# Designing a nanobody against a bacterial GIY-YIG domain-containing protein

Target sequence: MAYTVYVLKDELKNTYTGYTSDLERRIWEHNNKITRSTRKGKNWKVVYTKEFEIKSEALKYEQFLKSGKGRELLKSWGVV

Starting nanobody, numbered sequentially along the chain: QVQLQESGGGTVQPGGSLKLSCSAAPEESGFIRAMGWFRQAPGQEREFVAGIKWKDGSTYYADSVKGRFTISRDNAMNAVYLQMNSVKAEDTAVYYCAALIVAPGIRRPIIESYWGQGTQVTVSS

The predicted pose of the binder on its target:
Amino acid sequence: MAYTVYVLKDELKNTYTGYTSDLERRIWEHNNKITRSTRKGKNWKVVYTKEFEIKSEALKYEQFLKSGKGRELLKSWGVV
Amino acid sequence: QVQLQESGGGTVQPGGSLKLSCSAAPEESGFIRAMGWFRQAPGQEREFVAGIKWKDGSTYYADSVKGRFTISRDNAMNAVYLQMNSVKAEDTAVYYCAALIVAPGIRRPIIESYWGQGTQVTVSS
Repeated sequence: MAYTVYVLKDELKNTYTGYTSDLERRIWEHNNKITRSTRKGKNWKVVYTKEFEIKSEALKYEQFLKSGKGRELLKSWGVV
Repeated sequence: QVQLQESGGGTVQPGGSLKLSCSAAPEESGFIRAMGWFRQAPGQEREFVAGIKWKDGSTYYADSVKGRFTISRDNAMNAVYLQMNSVKAEDTAVYYCAALIVAPGIRRPIIESYWGQGTQVTVSS
């Protein structure tokens, strides 16, 4: 079973970082406005993914990407 | 952009069957990653029904339809189908086709979502 850490970006340059065991279903949930944190966004696109076999490792990486250092890394990659 | 064409909706008796179809025409620079079905009953939020991953054809279903609905695909037609069997009154809803399309991004590919306009399924005695 794989866990995917992902980053979304909408048309207004809002971003969202999360993780999931079912990426395709989760993307649809975000664009169907089911999820409170992304409900105000428009046309969310997945701009980054990384897969992990272990849930705790995915959670740690998600926390890293949400940190100041993580945000700087994403900017250096041009994804945000 | 990508257009989704849904068909197959209508009225069906409880316990009956109905088959929904949807085709997608992705832009030349993109390809299908997954297709699936959502539904929305009056006064309810849209909910996931079934999906199929394009890479390996693996399928997944909401618990409420598992064992009764079957999703399938036709790669050549860029089409997805939903066979609805043993339908219940609770299955009454507008059914929306959905597609995840991989497209070029700035540094790496992106994944975009597209939705059809919906087709009505009504289960009534």

All structures and binding outcomes here are computed predictions rather than measurements.

## Round 1: R33N

The binder's R33, in CDR1, forms a salt bridge with E24 on a target helix. The R33N variant is predicted to bind less strongly than the starting design, and no reliable pose emerges for it. Asparagine is shorter and uncharged, so losing the ion pair is the likely cost. R33 stays.

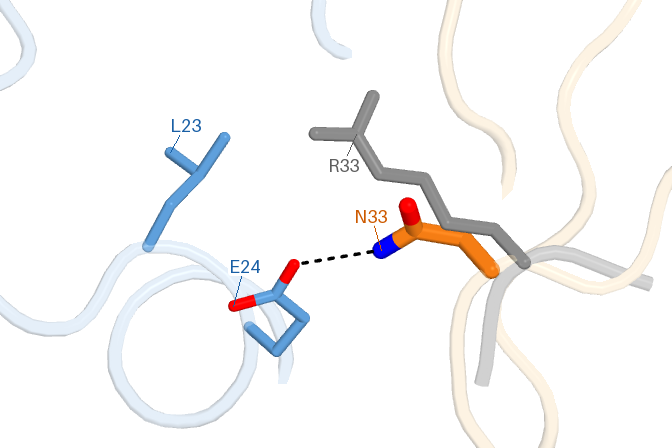
R33N near target L23 and E24, with the old side chain in gray, the new one in orange and target residues in blue. Dashes in these pictures mark polar contacts in a single prediction; a bond that most other predictions lack is treated as absent in the text.

## Round 2: R107K

In CDR3, R107 rests against the target's W77. Here is the call for R107K: predicted binding is about flat. Lysine also lies against W77, suggesting that either long, positive side chain can cover this ring. The swap is not kept.

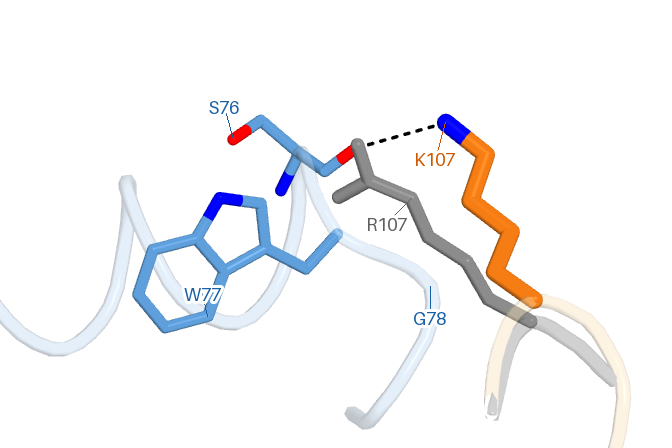
R107K beside target S76, W77 and G78.

## Round 3: A34L

A34, in CDR1, nestles against the target's E24 and W28. In the prediction, A34L performs far worse than the starting design and has no dependable pose. Alanine's methyl group probably fills the available space, so leucine would push the surfaces apart. A34 stays.

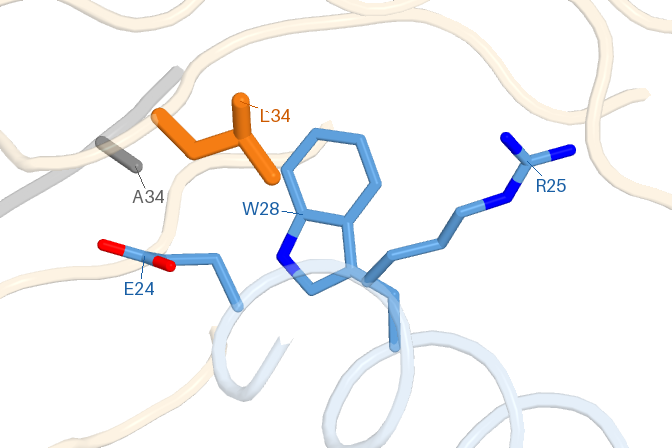
A34L with target E24, R25 and W28.

## Round 4: A99S

A99, in CDR3, only grazes the target's W28. Under A99S, the interface is expected to become neither stronger nor weaker. Serine grazes W28 too, and its hydroxyl apparently finds nothing useful to do. The starting design stands.

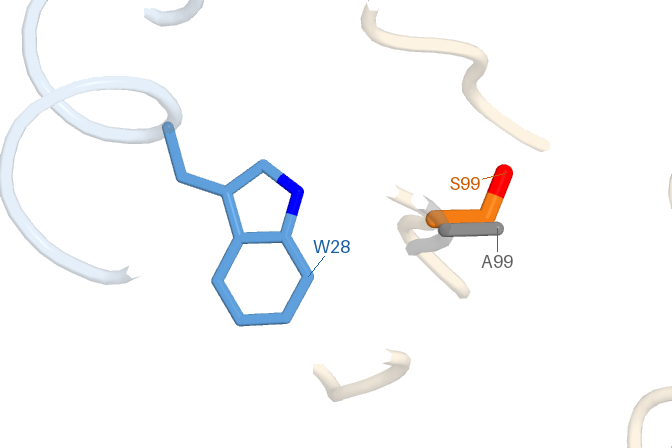
A99S near target W28.

## Round 5: G36H

G36, in CDR1, lies at the fringe of contact with the target's W28. With G36H, the binder is predicted to bind far less readily, and its placement becomes uncertain. Glycine has no side chain, and a histidine ring may intrude on space that W28 needs. The swap is dropped.

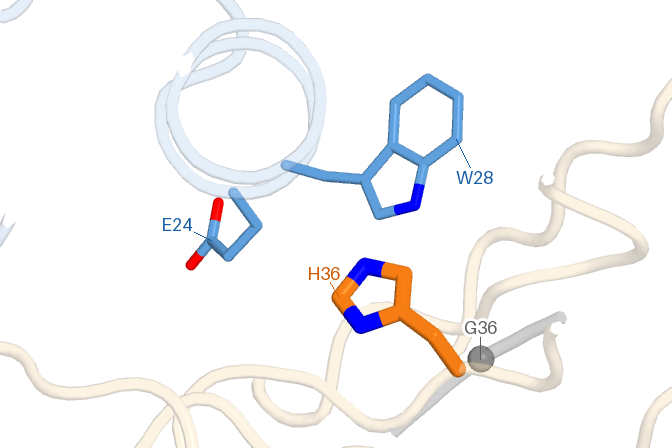
G36H with target E24 and W28.

## Round 6: A99V/R108S

Both swaps fall in CDR3, where A99 brushes the target's W28 and R108 leans on Y48 in a target strand. The A99V/R108S variant is predicted to bind more strongly, and it becomes the best design so far.

S108 keeps the Y48 contact and adds a hydrogen bond to the target's T49 backbone. V99 has no consistent target contact, and the binder's I110 loses its packing against target V47. A short polar side chain may suit the exposed strand backbone, but valine could also help by shaping the loop, so neither swap can take sole credit.

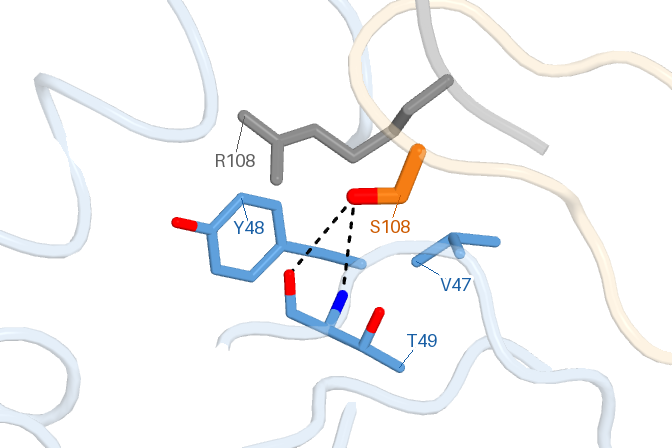
R108S with target V47, Y48 and T49, the old binder laid onto the new pose.

## Round 7: R107K

In the updated design, R107 touches the target's Y48, W77 and V79. The call for R107K on this background is that predicted binding is about level with the best design so far. Lysine retains all these partners, again suggesting that arginine's particular tip is not essential. R107 remains.

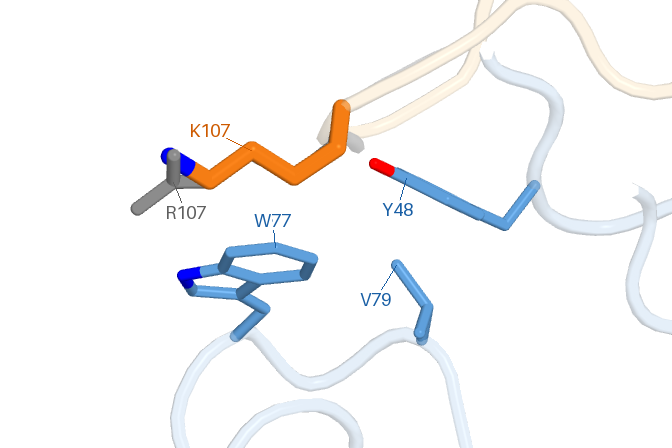
R107K among target Y48, W77 and V79.

## Round 8: Y60F

Y60, in CDR2, lies against the target's R25 and W28. Y60F is computed to outperform the best design so far and is carried forward. Phenylalanine touches the same residues, so the contacts alone do not explain the gain. One possibility is that the ring does the useful packing, while tyrosine's hydroxyl is costly to strip of water.

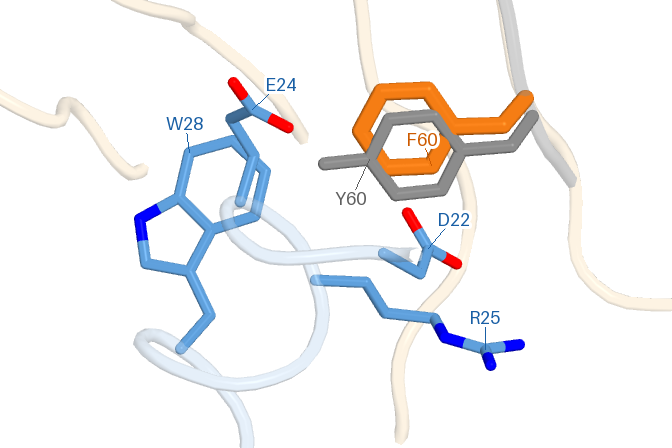
Y60F with target D22, E24, R25 and W28.

## Round 9: R107A/S108P

R107 now packs against the target's W77 and V79, while S108 touches Y48 and hydrogen-bonds to the T49 backbone. Under R107A/S108P, the modelled interface becomes much weaker, and the pair is discarded.

A107 makes no lasting contact, and P108 keeps Y48 but loses the hydrogen bond. The binder's I106 also comes away from target G78. Alanine's short reach, the missing hydroxyl and proline's rigid backbone could each contribute.

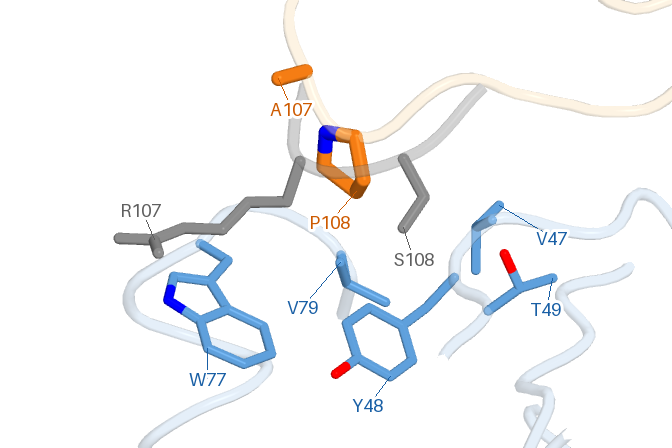
R107A/S108P with target V47, Y48, T49, W77 and V79.

## Round 10: R107D/S108R

Again R107 starts against the target's W77 and V79, and S108 against Y48 and the T49 backbone. With R107D/S108R, the binder is expected to engage the target less readily than the best design so far.

D107 only skims W77 and G78, and R108 touches V79 in place of Y48 and T49. The binder's I106 and I110 also lose contact with target G78 and K45, respectively. A short acid probably covers this greasy patch poorly, though its effect cannot be separated from that of losing the serine. Neither swap is kept.

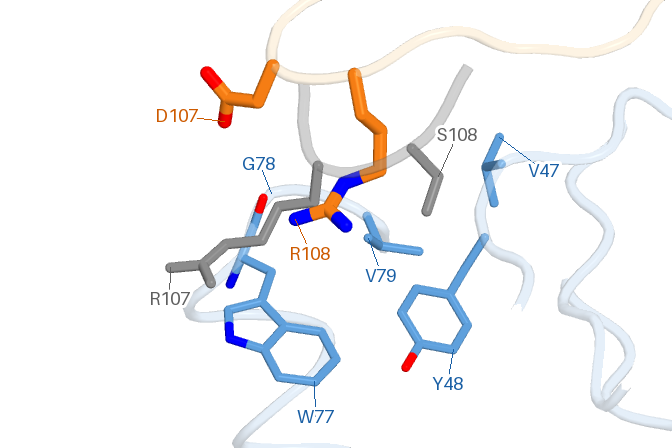
R107D/S108R with target V47, Y48, W77, G78 and V79, the old binder laid onto the new pose.

## Round 11: A34K/S113Y

A34 sits against the target's E24 and W28, and S113, in CDR3, hydrogen-bonds to the target's N31. The A34K/S113Y variant is predicted to bind far less strongly, with no trustworthy pose, and is set aside. Both swaps add bulk near the same helix. Crowding at position 34 would agree with A34L, but tyrosine's share of the loss is unknown.

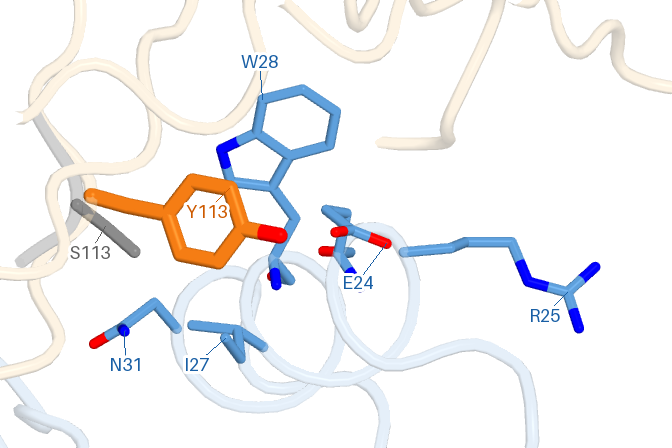
S113Y with target E24, R25, I27, W28 and N31, the variant laid onto the earlier design's pose.

## Round 12: M35W

M35, in CDR1, makes only glancing contact with the target's W28. The call for M35W is that predicted binding is down, so methionine stays.

Tryptophan gets no better hold on W28. Elsewhere, a backbone hydrogen bond to target N32 passes from the binder's R46 to its F48, and S113 loses its bond to target N31. These distant changes suggest that the large ring disturbs the nanobody's own packing and shifts its binding face.

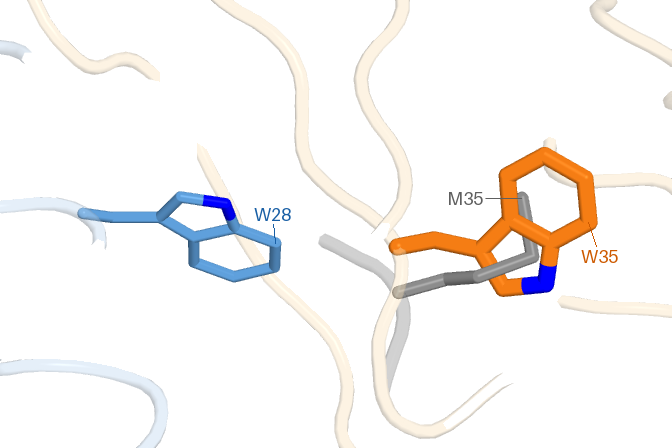
M35W near target W28.

## Round 13: K53E/S108L

K53, in CDR2, packs against the target's E24 and forms a salt bridge with it, while S108 holds Y48 and the T49 backbone. K53E/S108L fares far worse in the prediction than the best design so far, and no convincing pose is found. Glutamate would face another negative charge, and leucine cannot supply serine's side-chain hydrogen bond. Either or both could be responsible, and the pair is dropped.

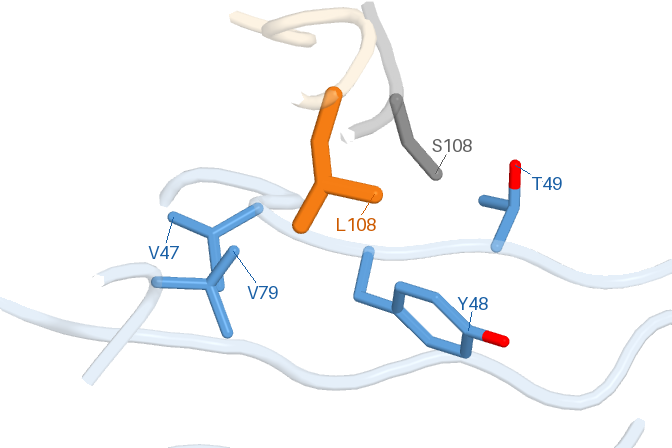
S108L with target V47, Y48, T49 and V79, the variant laid onto the earlier design's pose.

## Round 14: I111Y/E112F

In CDR3, I111 touches the target's I27 and V46 and pairs backbone to backbone with V46. Its neighbor E112 forms a salt bridge with the target's K45. Under I111Y/E112F, the interface is predicted to weaken greatly, and the original residues stay.

Y111 keeps isoleucine's contacts and also reaches target L23. F112 still lies against K45 but cannot pair with its charge. The lost salt bridge or a strained fit for tyrosine may explain the result. Touching more residues need not mean a better fit.

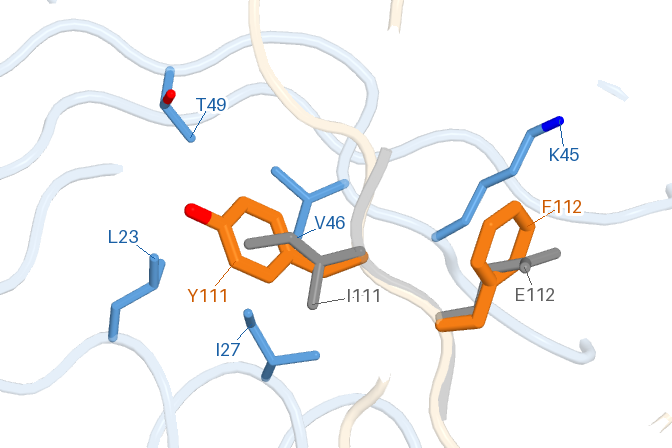
I111Y/E112F with target L23, I27, K45, V46 and T49.

## Round 15: S113A

S113 offers its hydroxyl for a hydrogen bond with the target's N31. With S113A, the binder is predicted to bind more readily, and this becomes the best design so far.

Alanine packs against N31, and the binder's V99 gains a backbone hydrogen bond to target W28. Removing the hydroxyl may let CDR3 settle more snugly against the helix. A hydrogen bond can be worth little when its partners must give up water to form it.

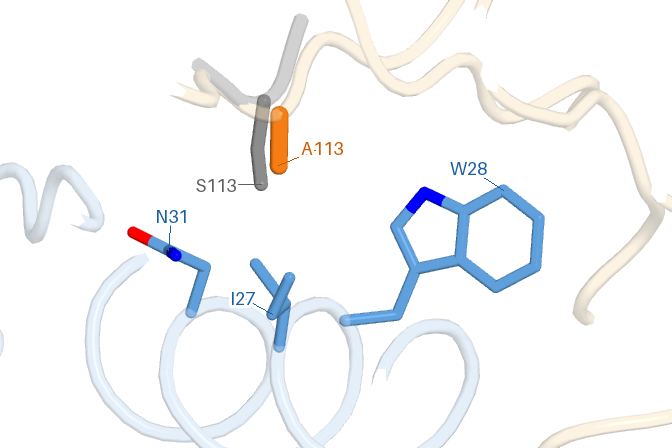
S113A with target I27, W28 and N31.

## Round 16: M35F

M35 still sits just within reach of the target's W28. The M35F variant is expected to bind less strongly than the best design so far, and it is not kept. Phenylalanine also merely brushes W28, so the contacts offer no direct explanation. Taken with M35W, the result suggests that a rigid ring fits here less well than flexible methionine.

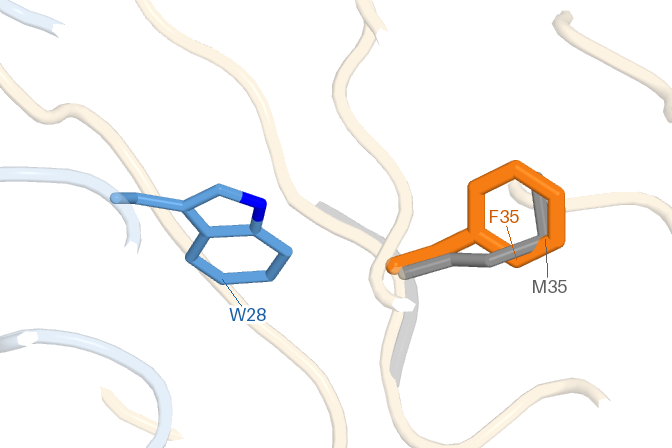
M35F near target W28.

## The final design

The best design overall carries Y60F/A99V/R108S/S113A. It is predicted to bind far better than the starting nanobody, and its interface is modelled with confidence.

Final sequence: QVQLQESGGGTVQPGGSLKLSCSAAPEESGFIRAMGWFRQAPGQEREFVAGIKWKDGSTFYADSVKGRFTISRDNAMNAVYLQMNSVKAEDTAVYYCAVLIVAPGIRSPIIEAYWGQGTQVTVSS

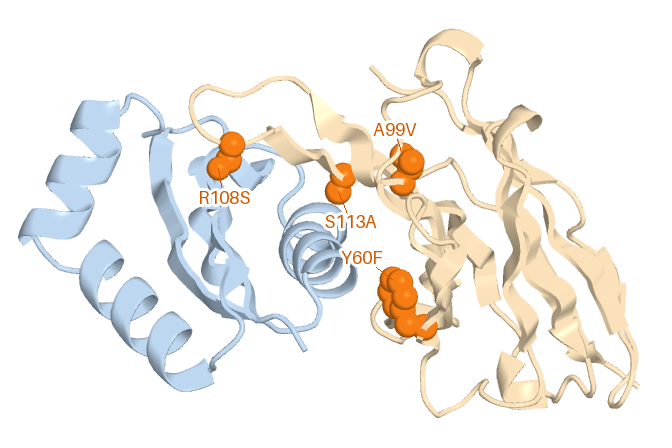
The final complex, with the target in pale blue, the binder in pale orange and the side chains of Y60F/A99V/R108S/S113A as orange spheres.

## What this target wants from a binder

The predictions favor a close, largely nonpolar fit around the target's W28, supplied by the binder's A34, F38, F48, F60, A98, L100 and W115. Small residues suit this face: alanine at 34, glycine at 36 and alanine at 113, against target N31. Phenylalanine is preferred to tyrosine at 60. The framework's R46 hydrogen-bonds to target N32, though it was never varied.

The favored designs also match the target's charges, with R33 and K53 facing E24 and E112 facing K45. Along the target's strand, I111 pairs with the V46 backbone, and S108, which arrived together with V99, bonds to the T49 backbone. Position 107 appears to want a long side chain over target W77 and V79, with arginine and lysine about equal.

The predictions argue against bulk at 34 or 36, aromatic rings at 35 and asparagine at 33. On the less certain evidence of paired swaps, they also disfavor an acid at 53, short residues at 107, replacing S108, and aromatic rings at 111 and 112 together.